# Mutating a nanobody against an ASCH domain-containing protein

The target is an ASCH domain-containing protein from Morganellaceae: MSIYINALSILYPAVTNIIEKKKNVEIRSWYPQQIPLYNLLLVENNVYLKNDEDIDMDATAVAIVDVFSINCWTLQDFRNQSDEITLNREWKDNYYMWDIRNVRILNKSFKCYAKKGIYQLEIDKPEMLQYHV

The starting nanobody binder, numbered sequentially: DVQLVESGGGLVQPGGSLRLSCAASGDISSFNQMGWYRQAPGKQRELVATIRSYGSTKYADSVKGRFTISRDNAKNTVYLQMNSLRPEDTAVYYCNALKFVSFDDADDYWGQGTLVTVSS

Co-folded model of the target and the binder:
């Protein structure tokens, strides 16, 4: 029986940096309406999605996280953050840091599609979401 | 202030080959994604191929196995090698580059285009 999970696609290498504990925030100009957001599947993709309708059919689900809180991304935050967090981006007002917690790396990553925003992904077999504790 | 200049277009017979070049005025390692798009008369511009700064590539299904995108950082140039050309490949080909500003913002740069005509 299939199940649905909320997913967020993030351009390489951000998810890699999160699972390697080099990045603990996701930075976006928007944020989920309800926080905390539990059990968010992180999908790593390799092509920048320009338009809201764009889909990358060759992305990889890697980990499940929780989004614990949202804070404004201040210039001081930016100046204190490593390159692994900022990923060669410039600081800009009206951006938000999503506090990423409880990173659970999947036992086996799997291919899936990536879309902009938070989207629901249908998972054919619940065991695909298993992870080591 | 970034300039992208395409070259290498022209008239070619079906089954032939062409190599498009896109020369950038700046260091192409500063662009996070570069690519080729094409637009045939009366049609929407479509993606042909992209290459990311980390080297990964993507191709439209219609060109897989026939076209190859590559980059030469020393020459600040991105190439599109087009083999086994078909009449339906006839289009103006545009070079595109994306430079990230922030996480949800990118500057989008386009060349003026180069015409490829595949005809007997």
């Amino acid at each position: 029986m299939s199940i649905y999970i909320n997913a967020l696609s993030i351009l390489y290498p951000a998810v890699t940096n999160i699972i390697e504990k080099k990045k603990n925030v996701e930075i976006r100009s928007w944020y989920p309406q309800q926080i905390p957001l539990y059990n968010l599947l992180l999908v790593e993709n390799n092509v920048y999605l320009k338009n809201d309708e764009d889909i990358d059919m060759d992305a990889t689900a890697v980990a499940i996280v929780d989004v614990f809180s949202i804070n404004c991304w201040t210039l001081q935050d930016f100046r204190n953050q490593s390159d692994e967090i900022t990923l060669n981006r410039e600081w800009k007002d009206n951006y938000y840091m999503w506090d990423i917690r409880n990173v659970r790396i999947l036992n086996k990553s799997f291919k899936c599609y990536a879309k902009k925003g938070i989207y629901q992904l249908e998972i054919d077999k619940p065991e695909m979401l298993q992870y080591h504790v | 202030d970034v300039q992208l200049v395409e070259s290498g277009g022209g008239l070619v017979q079906p089954g032939g080959s062409l190599r498009l070049s896109c020369a950038a005025s700046g260091d192409i390692s500063s662009f996070n994604q570069m690519g080729w798009y094409r637009q045939a008369p009366g049609k929407q511009r479509e993606l042909v191929a992209t290459i990311r700064s980390y080297g990964s590539t993507k191709y439209a299904d219609s060109v897989k196995g026939r076209f190859t995108i590559s980059r030469d950082n020393a020459k600040n140039t991105v190439y599109l090698q087009m083999n086994s050309l078909r009449p339906e490949d006839t289009a103006v080909y545009y070079c595109n580059a994306l430079k990230f500003v922030s996480f949800d913002d990118a500057d989008d740069y386009w060349g003026q285009g180069t015409l490829v005509t595949v005809s007997s």

All structures and outcomes here are computed rather than measured, with the effect of each sequence change inferred from a predicted interface.

## Candidate 1

Binder R52 contacts target L11, Y12 and N46, while binder F103 rests against I27, W73, T86, L87 and R89. If we introduce R52->A/F103->M, should we expect improvement?

Yes, a large improvement is expected, and this becomes the parent sequence. A52 has no stable contact. M103 sits among target I27, W73, T86, R89 and Y95, its backbone hydrogen-bonding to R89. The pose shifts, and binder N32 and Y37 gain hydrogen bonds to the target backbone. Removing the bulky arginine and adding a flexible methionine may together allow this reseating.

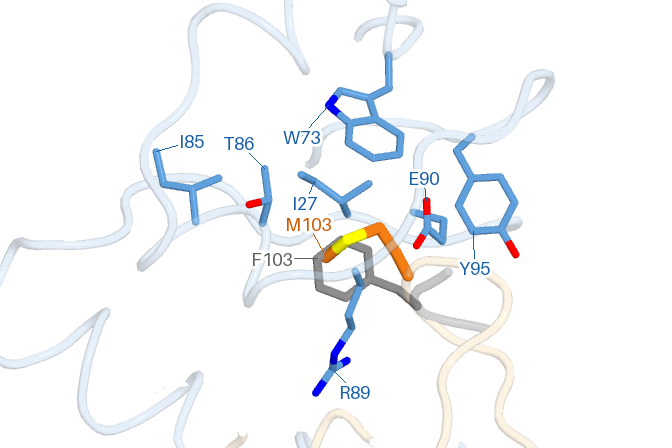
F103->M near target I27, W73, T86 and Y95, with the old side chain gray, the new one orange and target residues blue. Dashes in these pictures mark polar contacts in a single prediction; a bond that most other predictions lack is treated as absent in the text.

## Candidate 2

Binder N32 and Y54 contact target N88, and binder K58 meets target Y12, E44 and N46. Does N32->D/Y54->S/K58->H push predicted affinity up or down?

Down, so the parent sequence stays. H58 still hydrogen-bonds to target N46, but D32 and S54 lack steady partners. Losing the N88 contacts and the E44 salt bridge could explain the decline.

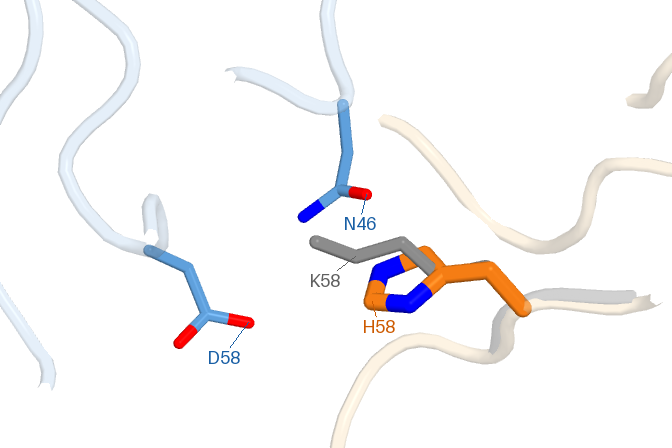
K58->H near target N46 and D58, with the old binder overlaid on the new pose.

## Candidate 3

Binder Q33 grazes target Y12, while binder A106 lies against target Y48 and bonds through its backbone to Y48 and K50. What is the net effect of Q33->S/A106->D?

A large predicted loss in binding. No reliable pose emerges, so contacts cannot explain it, though aspartate may be poorly suited to lying against an aromatic ring.

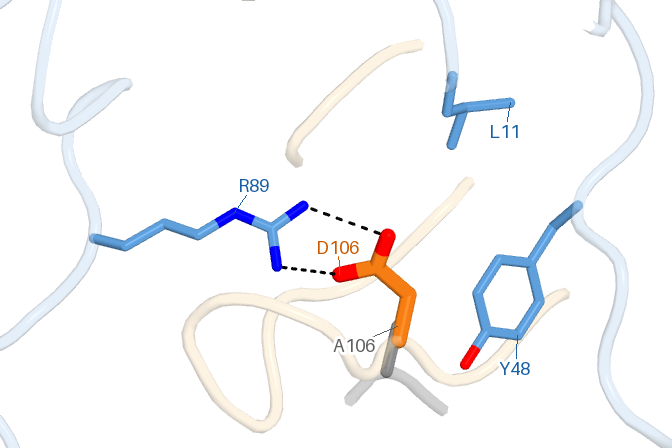
A106->D with target L11, Y48 and R89.

## Candidate 4

Binder F100 nestles against target L11, Y48 and R89, whereas binder S56 and D105 make only glancing contacts. Is the interaction likely to be reinforced by S56->G/F100->G/D105->R?

No, it is predicted to be severely undermined. The binder's placement becomes uncertain. Removing the phenylalanine ring is a plausible cause, but the three mutations cannot be separated.

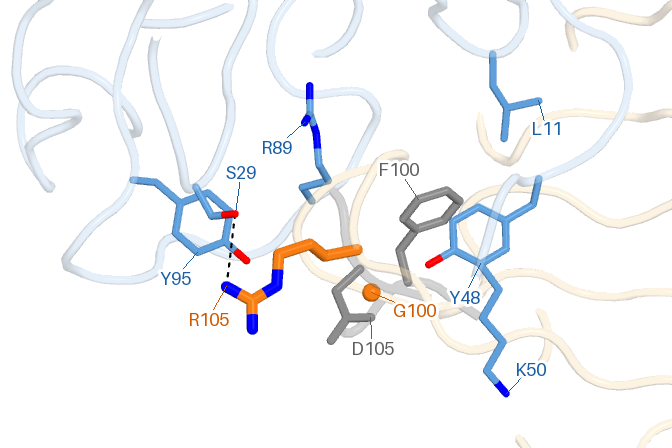
F100->G/D105->R with target L11, Y48, K50 and R89.

## Candidate 5

Binder S53 brushes target N88, binder K58 engages Y12, E44 and N46, and binder L98 leans on Y48. Should we expect S53->I/K58->F/L98->N to improve the binder?

No, expect a steep decline. None of the new residues makes firm contact, and the shifted pose loses the hydrogen bonds of binder N32 and Y37. Giving up both the lysine's polar bonds and the leucine's packing probably contributes.

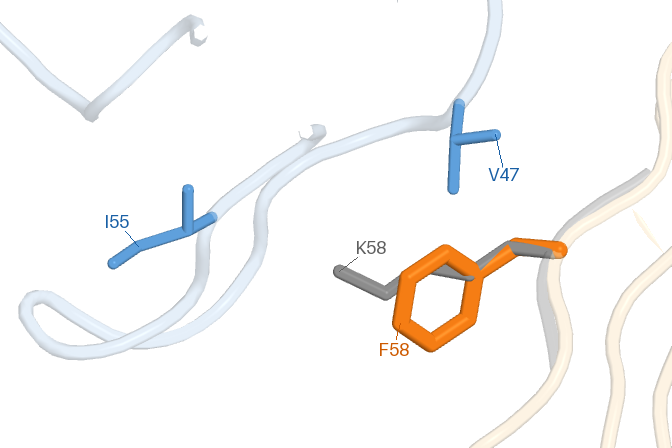
K58->F near target V47 and I55, with the old binder overlaid on the new pose.

## Candidate 6

Binder N32 bonds to the backbone of target N88, binder F100 contacts L11, Y48 and R89, and binder D105 skims Y48 and K50. Which way does N32->W/F100->W/D105->L move predicted affinity?

Sharply down. W100 keeps the same partners, W32 meets target L11 and N46, and L105 grazes target Y48. Binder Y37, L47 and Y54 lose contacts, suggesting that the added bulk disturbs the surrounding fit.

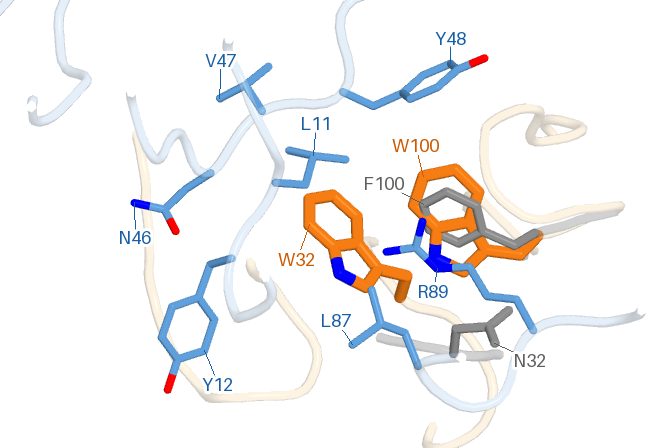
N32->W/F100->W with target L11, N46, Y48 and R89.

## Candidate 7

Binder T57 and V101 lightly touch target Y12 and E90, respectively, and binder F100 sits against L11, Y48 and R89. What is the net effect of T57->S/F100->R/V101->F?

A large loss in modelled binding. In a shifted pose, S57 remains marginal and the F101 backbone bonds to target R89. R100 reaches target L11 and the Y12 backbone but leaves Y48 and R89, possibly repelled by the latter's positive charge.

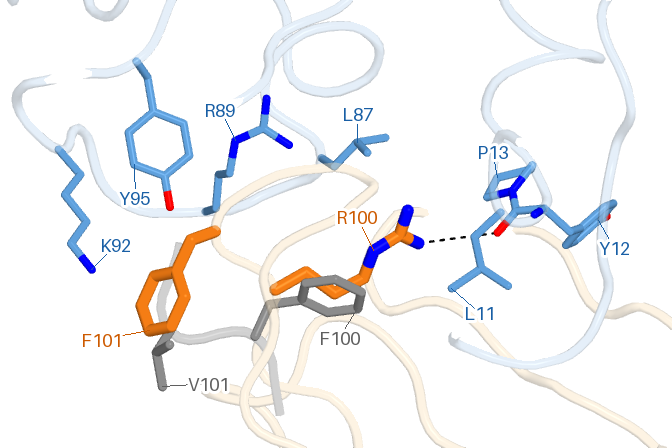
F100->R/V101->F with target L11, Y12 and R89.

## Candidate 8

Binder A52 has no steady partner, V101 grazes target E90, and S102 contacts target K92 and Y95. Is A52->F/V101->Y/S102->G likely to reinforce the interaction?

Yes, reinforcement is predicted, and this becomes the parent sequence. F52 rests on target Y12 and P13. G102 makes little contact, but the backbones of binder Y101 and M103 now bond to target Y95. The ring at 52 may cover unused surface while glycine lets the CDR3 loop settle.

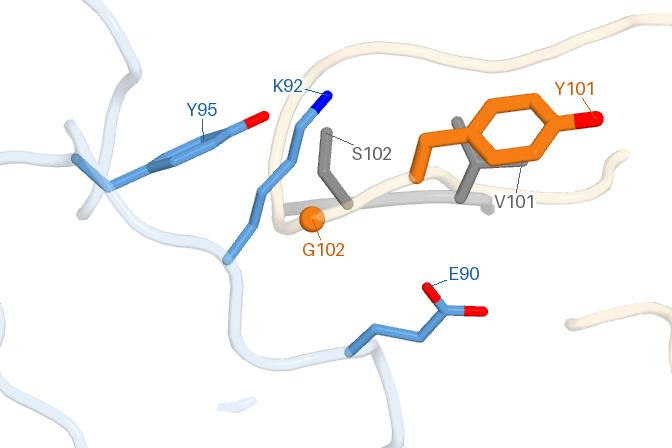
V101->Y/S102->G with target E90, K92 and Y95.

## Candidate 9

Binder Y54 lies on target N88 and binder K58 on target Y12, while binder D105 hardly reaches Y48 and Y95. If we introduce Y54->S/K58->H/D105->E, should the binder improve?

Yes, improvement is expected, and these mutations join the parent sequence. S54 only brushes target N88, and H58 retains target Y12. E105 forms a salt bridge with target K92 and a hydrogen bond with Y95. Glutamate's extra reach is a likely explanation, although it is not tested alone.

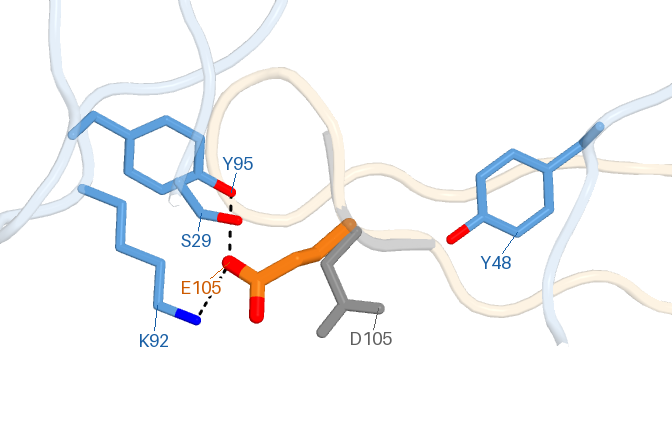
D105->E with target S29, Y48, K92 and Y95.

## Candidate 10

Binder F52 covers target Y12 and P13, and binder D104 contacts target R28 while hydrogen-bonding to S29 and Y95. Would you expect F52->W/D104->Q to raise or lower affinity?

It lowers predicted affinity. W52 meets target L11 and Y12, while Q104 keeps target R28 and bonds to the I27 backbone. The lost S29 and Y95 bonds may matter, as may those lost by binder N32 and Y37.

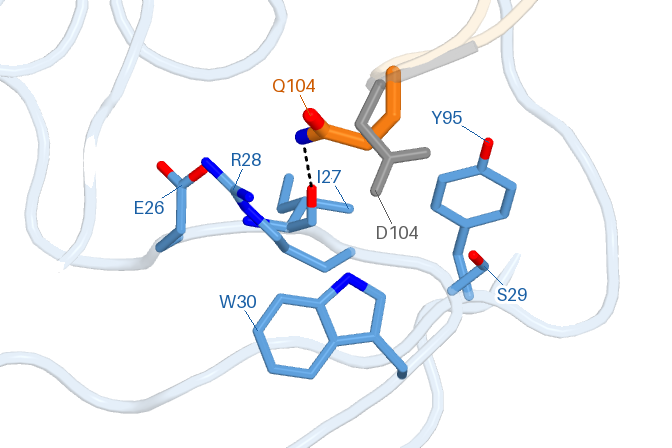
D104->Q with target I27, R28, S29 and Y95.

## Candidate 11

Binder F100 presses on target Y48 and R89, binder G102 makes faint contacts, and binder M103 occupies the site around target W73. What net effect does F100->R/G102->S/M103->P have?

A large predicted loss in binding, with no dependable pose to interpret. Proline lacks an amide hydrogen and restricts the backbone, so it could disrupt bonding to target R89 or Y95, though the other mutations may also hurt.

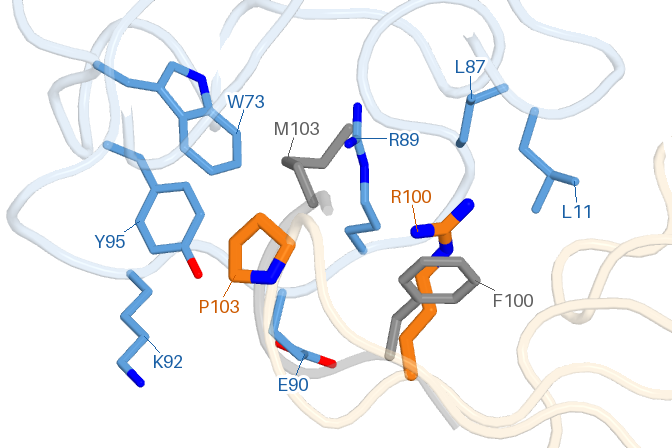
F100->R/M103->P with target L11, W73, R89 and Y95.

## Candidate 12

Binder N32 bonds to target N88, binder F100 contacts Y48 and R89, and binder E105 pairs with K92 and Y95. Is N32->Q/F100->K/E105->Y likely to strengthen the interaction?

No, it is expected to be greatly weakened. The pose is too uncertain to assign contacts, but replacing an aromatic contact and a salt-bridge partner together is plausibly costly.

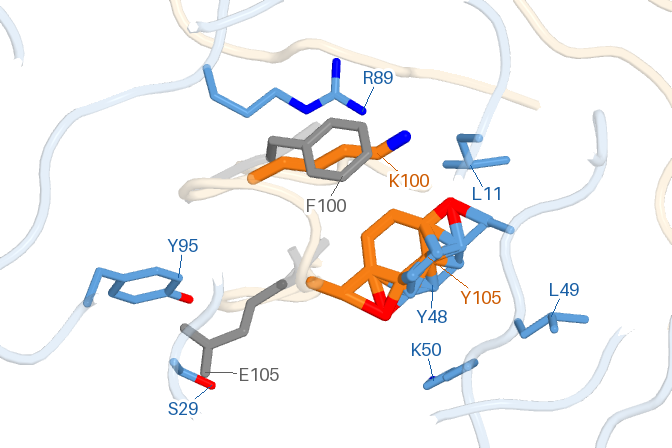
F100->K/E105->Y with target Y48, K50, R89 and Y95.

## Candidate 13

Binder S53 and G102 touch the target only lightly, whereas binder D108 contacts target Y48 and forms a salt bridge with K50. Should we expect improvement from S53->V/G102->D/D108->A?

No, expect a large decline. V53 gains packing against target N88, and D102 bonds to target K92 and Y95. However, A108 disengages, and binder Y101 and M103 lose their backbone bonds to target Y95. These losses apparently outweigh the gains.

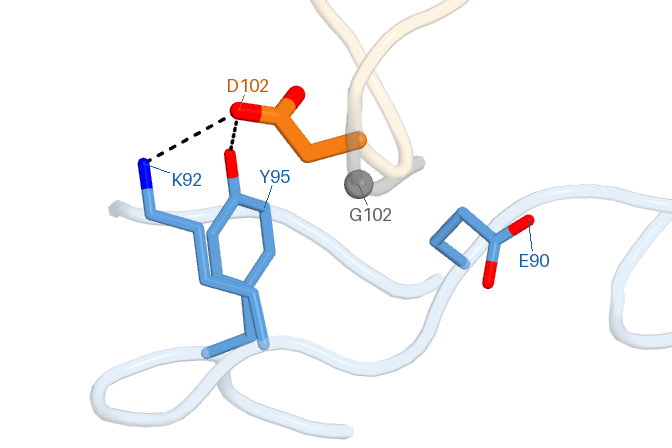
G102->D with target E90, K92 and Y95.

## Candidate 14

Binder F52 rests on target Y12 and P13, and binder F100 on Y48 and R89. Does F52->T/F100->L send predicted affinity up or down?

Far down. T52 has no lasting contact, and L100 keeps target R89 but loses Y48. The smaller side chains probably cannot span the surfaces that the rings cover.

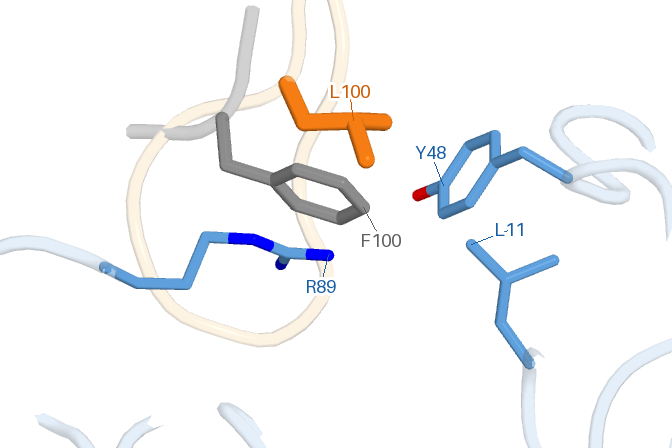
F100->L with target L11, Y48 and R89.

## Candidate 15

Binder H58 touches target Y12, binder D104 engages R28, S29 and Y95, and binder E105 bonds to K92 and Y95. What is the net effect of H58->Y/D104->G/E105->D?

A large loss in computed binding. Y58 adds contact with target N46, and D105 keeps both bonds. G104 makes just a backbone bond to target Y48, and binder M103 loses its bond to target Y95. Removing the D104 network seems the likeliest cause.

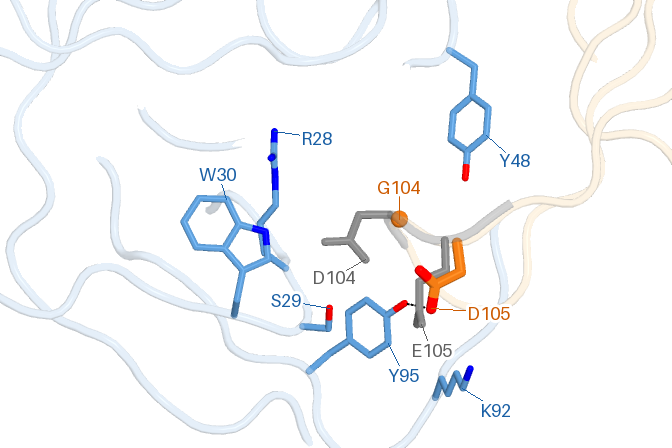
D104->G/E105->D with target R28, S29, Y48, K92 and Y95.

## What the target wants from a binder

The best design is candidate 9, which carries the mutations of candidates 1 and 8 forward and is predicted to bind far better than the start: DVQLVESGGGLVQPGGSLRLSCAASGDISSFNQMGWYRQAPGKQRELVATIFSSGSTHYADSVKGRFTISRDNAKNTVYLQMNSLRPEDTAVYYCNALKFYGMDEADDYWGQGTLVTVSS

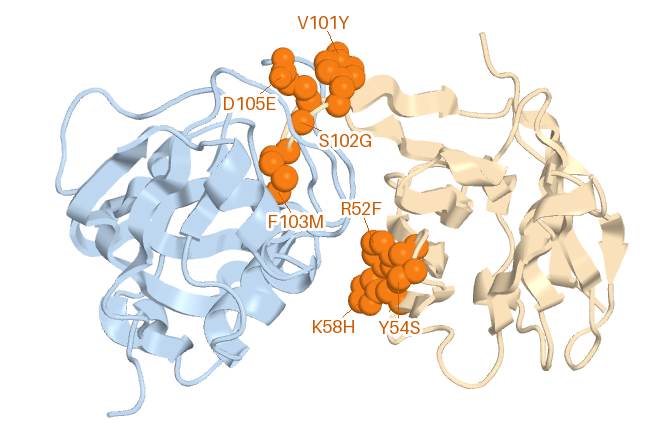
The final complex, with the target pale blue, the binder pale orange and side chains that differ from the start as orange spheres.

Because mutations always come in groups, preferences at single positions are inferences. The predictions favor an interface carried mainly by CDR3: phenylalanine at 100 against target Y48 and R89, flexible glycine at 102 beside Y101, and methionine at 103 near target I27 and W73. They also favor three acidic binder residues: D104 for target S29 and Y95, E105 for target K92, and D108 for target K50. Nonpolar binder L98 and A106 add packing around target Y48.

Outside CDR3, they favor phenylalanine at 52 and histidine at 58 against target Y12, with binder N32 and Y37 hydrogen-bonding to the target backbone.

The predictions argue against replacing binder F100, since every candidate that does so fares far worse. They also disfavor resizing the ring at 52, removing the acids at 104 or 108, and gaining side-chain contacts at the expense of the loop's backbone bonds to target Y95.